# Side-chain changes in an antibody Fv against a GAF domain-containing protein

A binder at this site must cover a hydrophobic patch while accommodating the acidic side chains around it. The target is a GAF domain-containing protein from Microbacteriaceae, and the binder is an antibody Fv. All structures and binding effects described here are computed, not measured.

Target sequence: MGMTHTIRPSDPRLSRDRVLATDADMHELIELLLERANQRQVWLFVFDDAQRVVGPLMPMDDFPESPDGLVETDDLGLVSVPHVFVDRAGMVCEVLGAASIALVWERRGSEKFTAEDRAWARALAHEATEHGPRLRAQFVLHDTGLRQLTPDDYA

Starting design: VH: EVQLVESGAEVVKPGASVKMSCKASGYTFTDDDMHWIKQTPGQGLEWIGAIEPYNGKKSYTQKFKVKATLTSDKSSSTAYMQLSSLTSEDSAVYFCARSSEKMRLLTDYWGQGTSVTVSS VL: DIVMTQSPASLTVSLGQRATISCRASKSLPLLLRLIVHWYQQRPGQPPKLLIYLGSVLTSGVPARFNGSGSGTDFTLNIHPVEEEDAATYYCQHKTRSMSTFGSGTKLEIK

The two are predicted to dock like this:
Amino acid sequence: MGMTHTIRPSDPRLSRDRVLATDADMHELIELLLERANQRQVWLFVFDDAQRVVGPLMPMDDFPESPDGLVETDDLGLVSVPHVFVDRAGMVCEVLGAASIALVWERRGSEKFTAEDRAWARALAHEATEHGPRLRAQFVLHDTGLRQLTPDDYA
Amino acid sequence: EVQLVESGAEVVKPGASVKMSCKASGYTFTDDDMHWIKQTPGQGLEWIGAIEPYNGKKSYTQKFKVKATLTSDKSSSTAYMQLSSLTSEDSAVYFCARSSEKMRLLTDYWGQGTSVTVSS
Amino acid sequence: DIVMTQSPASLTVSLGQRATISCRASKSLPLLLRLIVHWYQQRPGQPPKLLIYLGSVLTSGVPARFNGSGSGTDFTLNIHPVEEEDAATYYCQHKTRSMSTFGSGTKLEIK
């Protein structure tokens, strides 16, 4: 099974009924769906209690280069962009009846983690712990594939 | 299955108050929030506020904080909205709408609306 | 508070053609703003009905000719092909846990 094979719509690895119990399961599904980076964006993946993917594919391309700035909001006050992201991800989970999330940071470049990759992953992990849905995993999608960021990578 | 039945049309004089009801059935009333929305021909839909029947917690749009009072009665599965000091600008159709526990933040079922006409 | 501005206020579209309805939020909010925008359909004499949620997800029973999209502060509802039963007023909504703001509405008539 390689990433260069044609993925058919009926591929059982892409089934909505598939239980993604491990990080390896999520890695496989995400890599099949997204393949490789072609722009800078972040993907929100949402899972139900049975660890199945729910909802639509949810990319966003309008996040800043640094997680450190503050933004004024009309419902949360003056907070960081990671704070807003986690709050909105929580609302998506509420709408979908979901239990947990994963994040995919897509950007051009190699498999080597950048300072930006680490800073964003750290910020999102911190905010999710403080007030967000359960964050199962974070990944970087780069020019040739998908690599997981673990807590050791951004601590 | 899920139903929200609102009280009947009201014709009232300026300066009076009106209290309308929204009786819920087909679900556990205290599990879900109840929203109220005003509709006028020129201004469309305006969110008034919401009440959590479980604990009585309320929230209002600034415009309606003085105008509207939301209450509920757990024993009759009924939400109420009272509008005070009525003027012609309060003539509208008022909807109640449920925000489900399972699809929170969405109003999935709406009542048929209560028409209020303020006439001298 | 966020103001949701819809355009046009009304439009007339021939049966089978495309109707495009726009909604713009008054403030630029980064990340996931589309996902807290929803669309409602209100046929004459009926209460509003949730049509699209999370910017692009069709409510159960809504036909595939309805499509929601958007990014940044700009959101679009497309109907293609337009059917007789689509004659209605359409509203966008920005909704958070504590705030709800509707657009001014767009009346669609079928010619």

H: and L: mark the binder's heavy and light chains, each numbered sequentially; unprefixed residues belong to the target. Each candidate is compared with the parent sequence, the best design so far, and its changes carry forward only if predicted binding improves.

## L:Lys27 to Tyr and L:Pro30 to Ile

In CDR-L1, L:Lys27 grazes Asp74 and L:Pro30 rests on Val71 and Val81. With both changes, the binder is expected to bind about as tightly. The tyrosine hydrogen-bonds to Asp74, but the isoleucine leaves the valines and L:Leu31 loses its backbone hydrogen bond to Asp62. Gains and losses plausibly cancel.

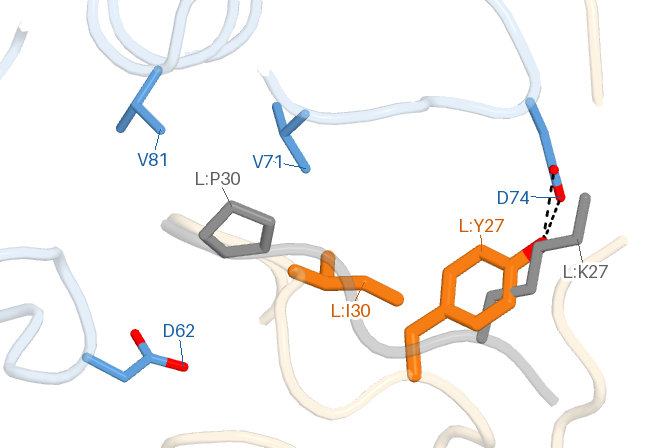
L:Lys27 to Tyr and L:Pro30 to Ile near Asp62, Val71, Asp74 and Val81, with old side chains gray, new ones orange and target residues blue. Throughout, dashed lines are the polar contacts of just the one model drawn; the text follows the consensus of the predictions, so the two can differ.

## H:Arg104 to Val and L:Arg97 to Asn

H:Arg104 in CDR-H3 brushes Glu94 and Val95, while L:Arg97 in CDR-L3 forms salt bridges with Asp87 and Glu94 and lies against Met91. If these changes are made, the binder is predicted to bind far worse. No reliable pose emerges, perhaps because positive charge is removed beside an acidic helix.

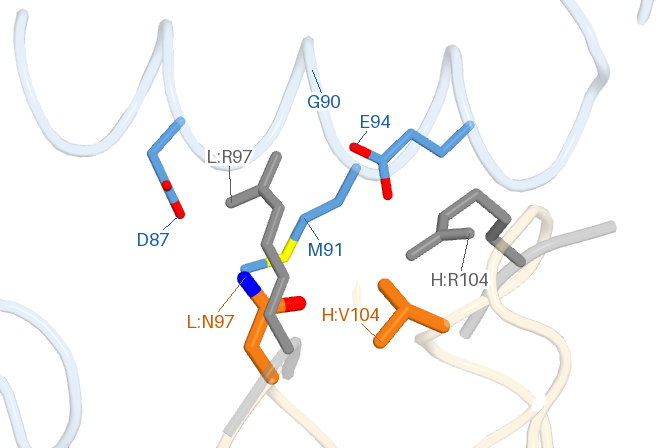
H:Arg104 to Val and L:Arg97 to Asn near Asp87, Met91 and Glu94.

## H:Leu106 to Phe, L:Leu31 to Thr and L:Tyr53 to His

H:Leu106 and the framework residue L:Tyr53 contact Val95; L:Leu31 contacts Phe63, Val81 and Phe85. The combination is likely very detrimental to binding. The pose becomes uncertain, though threonine and histidine would bring polarity to hydrophobic contacts.

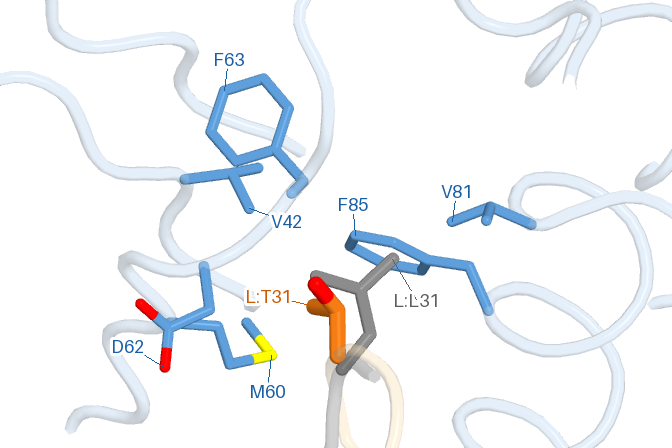
L:Leu31 to Thr near Phe63, Val81 and Phe85.

## H:Arg104 to Phe and L:Leu32 to Met

H:Arg104 lies at the edge of Glu94, whereas L:Leu32 nestles among Met60, Phe85, Arg88 and Ala89. Modeling suggests that this pair greatly loosens binding. No dependable complex forms, so lost charge and altered packing cannot be separated.

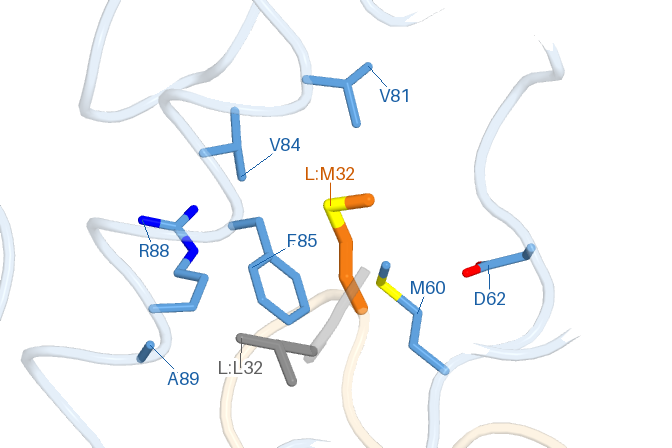
L:Leu32 to Met near Met60, Phe85, Arg88 and Ala89.

## L:Leu54 to Ile and L:Arg97 to Asn

L:Leu54 in CDR-L2 covers Val92, Val95 and Leu96, and L:Arg97 pairs with Asp87 and Glu94. With these changes in place, predicted binding is weaker than for the parent sequence. The isoleucine retains only Leu96, and the short, neutral asparagine gives up the salt bridges. Either loss could contribute.

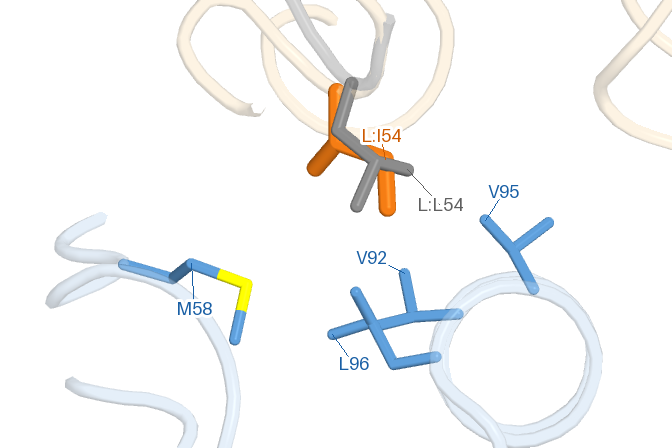
L:Leu54 to Ile near Val92, Val95 and Leu96.

## H:Lys102 to Asn and H:Arg104 to His

Both original residues skim Glu94 and Val95, and the lysine also approaches Gly97. With this pair, the binder is expected to bind less tightly. The asparagine remains peripheral and the histidine settles against Glu94. Contacts do not explain the decline, but reduced positive charge might.

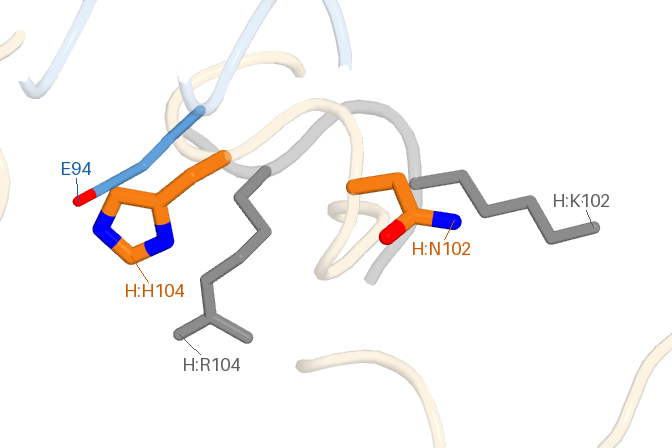
H:Lys102 to Asn and H:Arg104 to His near Glu94.

## H:Arg104 to Gln and L:Arg97 to Tyr

H:Arg104 sits near Glu94, and L:Arg97 bridges it and Asp87. If both are replaced, the binder should bind much worse, according to the model. Its placement is unresolved; hydrogen-bonding groups apparently cannot stand in for this pair of charges.

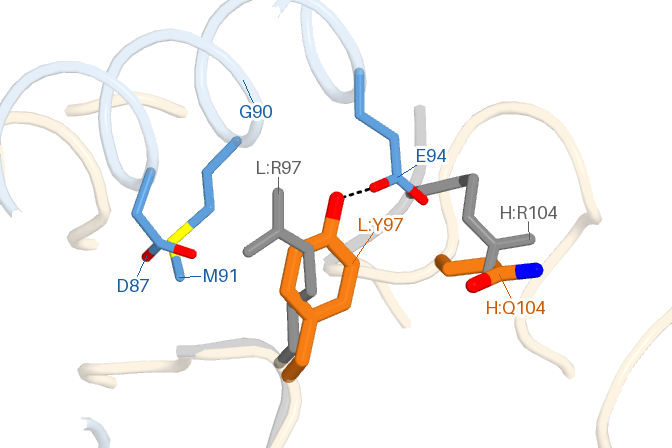
H:Arg104 to Gln and L:Arg97 to Tyr near Asp87, Met91 and Glu94.

## H:Arg104 to His, L:Leu29 to Tyr and L:Thr96 to Ser

H:Arg104 grazes Glu94, L:Leu29 lightly touches Asp62, Glu72 and Arg88, and L:Thr96 in CDR-L3 contacts Asp75 and Met91. This set is likely detrimental to binding. The histidine meets Glu94, and the tyrosine reaches Thr73 and hydrogen-bonds to the Asp74 backbone. The serine's contacts fade, however, which together with the lost charge may outweigh those gains.

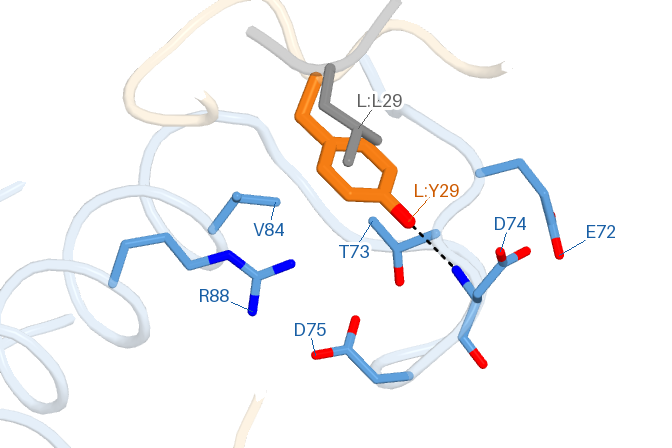
L:Leu29 to Tyr near Glu72, Thr73 and Asp74.

## L:Leu35 to Ile and L:Thr96 to Ser

L:Leu35 spans Met58 and Val92, and L:Thr96 spans Asp75 and Met91. The modeled complex suggests that these changes loosen binding markedly. The isoleucine keeps only Val92 and the serine only Asp75. Although conservative, each change forfeits a methionine contact, a plausible cause.

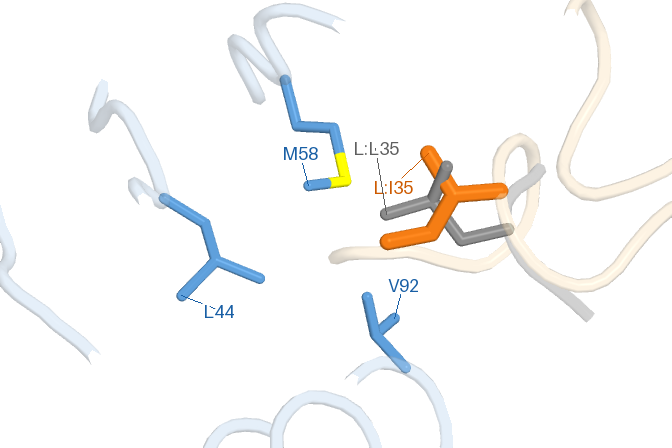
L:Leu35 to Ile near Leu44, Met58 and Val92.

## H:Leu105 to Tyr and L:Arg34 to Phe

H:Leu105 rests on Met91 and Val95, while L:Arg34 hardly reaches Leu57. With both changes in place, predicted binding is about the same as for the parent sequence. The tyrosine trades hydrophobic packing for a hydrogen bond to Glu94, and the phenylalanine finds no stable partner. New CDR-L3 hydrogen bonds may offset the loss of the L:Leu31 bond to Asp62.

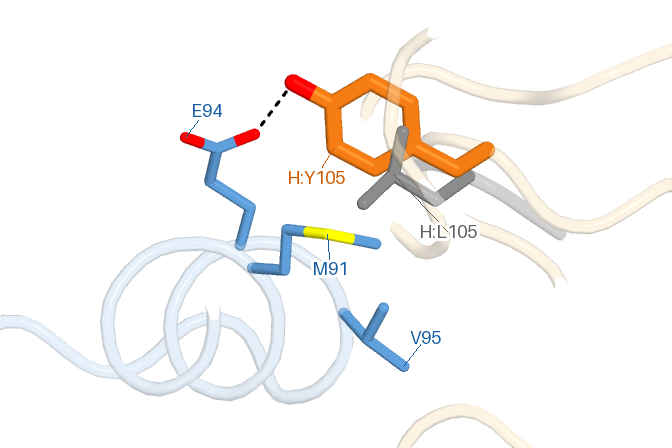
H:Leu105 to Tyr near Met91, Glu94 and Val95.

## L:Leu29 to Phe, L:Leu54 to Phe and L:Thr96 to Trp

L:Leu29 is peripheral, L:Leu54 covers Val92, Val95 and Leu96, and L:Thr96 touches Asp75 and Met91. With these aromatics, the binder is expected to bind far less tightly. No convincing pose results; crowding is possible but cannot be assigned to one ring.

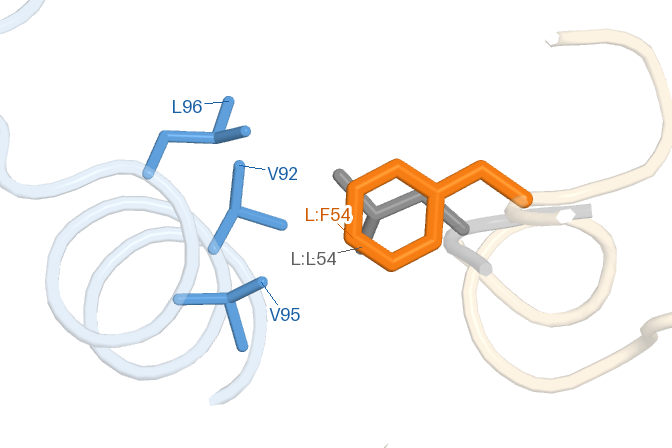
L:Leu54 to Phe near Val92, Val95 and Leu96.

## L:Pro30 to Arg, L:Leu31 to Val and L:Leu54 to Phe

L:Pro30 and L:Leu31 share Val81, and L:Leu54 lies over Val92, Val95 and Leu96. If these changes are made, the binder is predicted to bind about equally well. The arginine only brushes Asp62, the valine contacts Val81 and Val84, and new backbone hydrogen bonds from L:Leu32 and L:Leu33 to Asp62 may compensate for lost packing. The phenylalanine preserves the leucine's contacts, so a ring can evidently fit there.

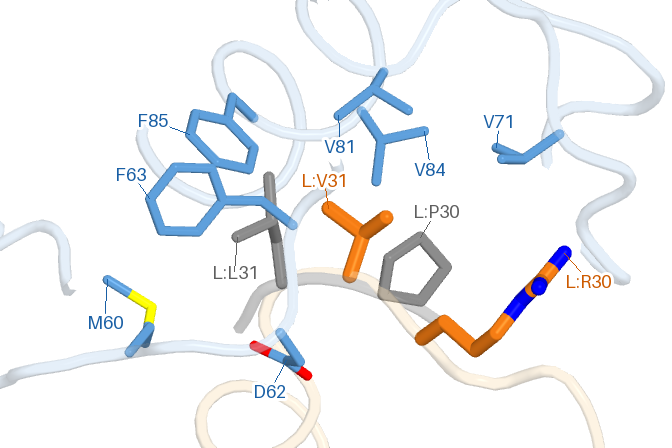
L:Pro30 to Arg and L:Leu31 to Val near Asp62, Phe63, Val81 and Val84.

## H:Met103 to Arg, L:Val57 to Glu and L:Thr96 to Arg

H:Met103 skims Glu94 and Val95, L:Val57 touches Pro56, and L:Thr96 contacts Asp75 and Met91. Together the changes are likely beneficial for binding, and this candidate becomes the parent sequence. H:Arg103 lies along Val95 and Leu96 and hydrogen-bonds to the Val95 backbone, L:Glu57 meets Gly55 and Pro56, and L:Arg96 forms a salt bridge with Asp74. H:Lys102 also pairs with Asp49. Better charge complementarity probably helps, though no single change can be credited.

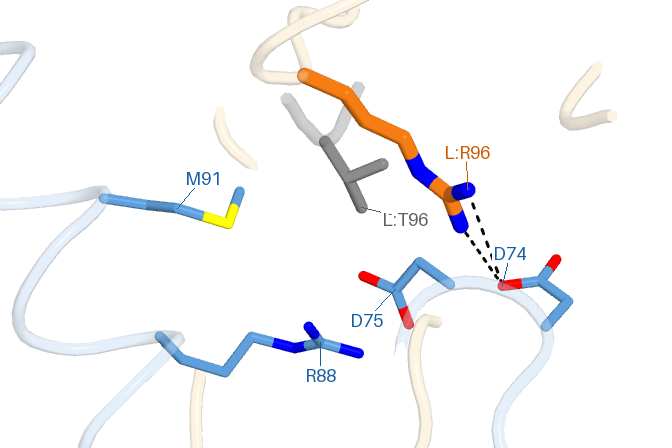
L:Thr96 to Arg near Asp74, Asp75, Arg88 and Met91.

## H:Leu105 to Trp and L:Leu33 to Tyr

H:Leu105 now contacts Met91, Glu94 and Val95, with a backbone hydrogen bond to Glu94; L:Leu33 touches Met60 and Arg88. Modeling suggests that this pair sharply loosens binding. The binder has no well-defined pose. Tyrosine was accommodated at H:105 earlier, so the larger indole or the ring at L:33 may be the obstacle.

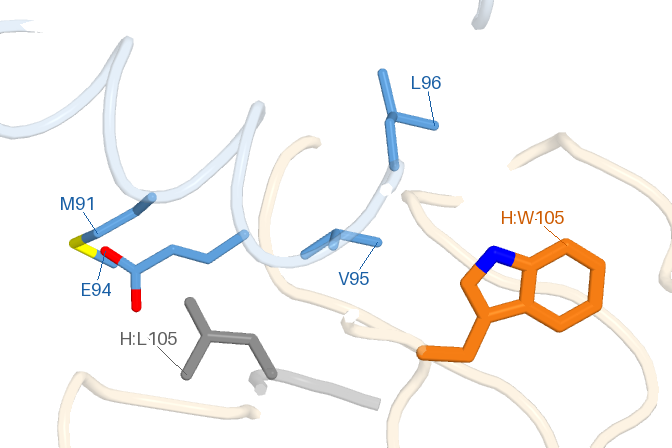
H:Leu105 to Trp, overlaid on the parent sequence's pose, near Met91, Glu94, Val95 and Leu96.

## H:Asp33 to Tyr and L:Arg34 to Tyr

H:Asp33 in CDR-H1 has no persistent target contact, and L:Arg34 grazes Leu57, Met58 and Pro59. With these changes in place, predicted binding is stronger than for the parent sequence, and both are retained. L:Tyr34 hydrogen-bonds to the Pro59 backbone, neighboring leucines gain packing on Met60, Met91 and Val92, and H:Tyr33 stays clear of the target. The hydroxyl, absent from the earlier phenylalanine, may anchor CDR-L1, although its effect is not isolated.

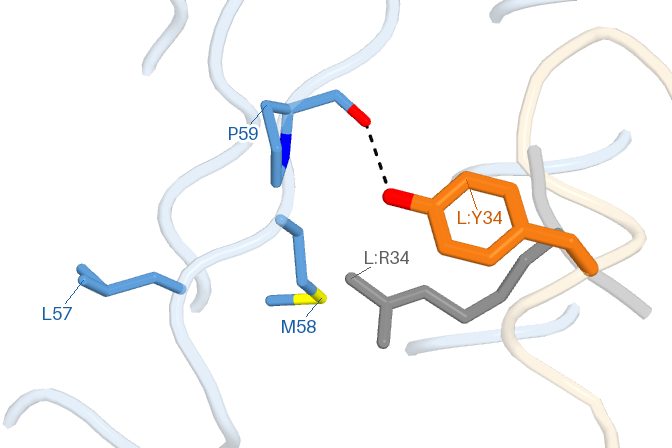
L:Arg34 to Tyr near Leu57, Met58 and Pro59.

## L:Ile36 to Leu and L:Gly55 to Val

L:Ile36 contacts Met91, Val92 and Val95, while L:Gly55 has no stable target partner. With this pair, the binder is expected to bind more tightly, and both changes are kept. The leucine holds Met91 and Val92, and the valine makes no lasting contact. H:Leu106 gains Val95 and L:Arg97 regains Met91, but L:Leu33 and L:Arg96 lose Met91, and L:Arg96 loses a salt bridge to Asp75. These exchanges do not clearly explain the gain.

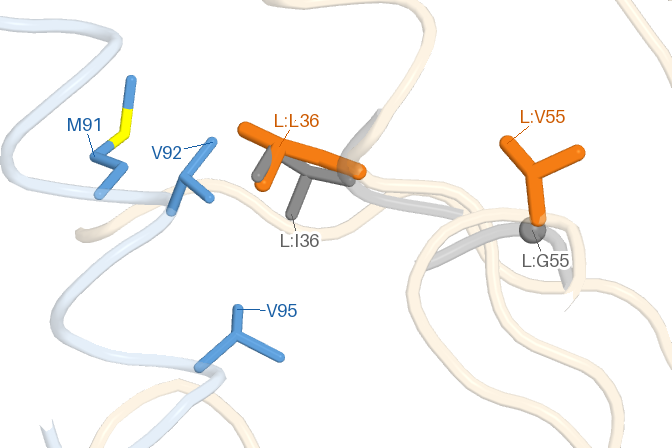
L:Ile36 to Leu and L:Gly55 to Val near Met91, Val92 and Val95.

## The resulting design and the site's requirements

This last candidate is the best overall, with a confidently modeled interface and far better predicted binding than the starting design.

Final design: VH: EVQLVESGAEVVKPGASVKMSCKASGYTFTDDYMHWIKQTPGQGLEWIGAIEPYNGKKSYTQKFKVKATLTSDKSSSTAYMQLSSLTSEDSAVYFCARSSEKRRLLTDYWGQGTSVTVSS VL: DIVMTQSPASLTVSLGQRATISCRASKSLPLLLYLLVHWYQQRPGQPPKLLIYLVSELTSGVPARFNGSGSGTDFTLNIHPVEEEDAATYYCQHKRRSMSTFGSGTKLEIK

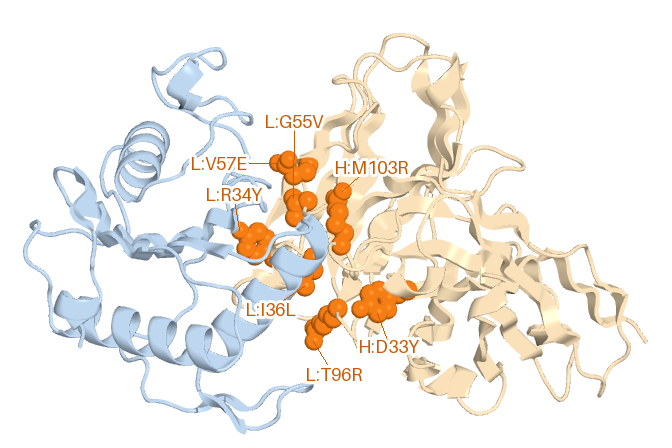
The whole final complex, with the target pale blue, the binder pale orange and side chains that differ from the start as orange spheres.

The predictions favor a leucine-rich center. L:31 and L:32 cover the patch formed by Met60, Phe63, Val81 and Phe85, while L:35, L:36, L:54, H:105 and H:106 cover Met58, Met91, Val92, Val95 and Leu96.

Around it, they favor complementary charges: L:Arg97 with Asp87 and Glu94, L:Arg96 with Asp74 despite the nearby Arg88, H:Lys102 with Asp49, and L:Glu57 with Arg16. H:Arg103 and L:Tyr34 hydrogen-bond to the target backbone, and the backbones of H:Arg104 and H:Leu105 engage that of Glu94.

Because the changes come in groups, the cautions apply to combinations. Every candidate that removes H:Arg104 or L:Arg97, or shortens L:96 to serine, is predicted to bind worse. The predictions also discourage trimming methionine contacts or introducing several bulky rings into the interface at once.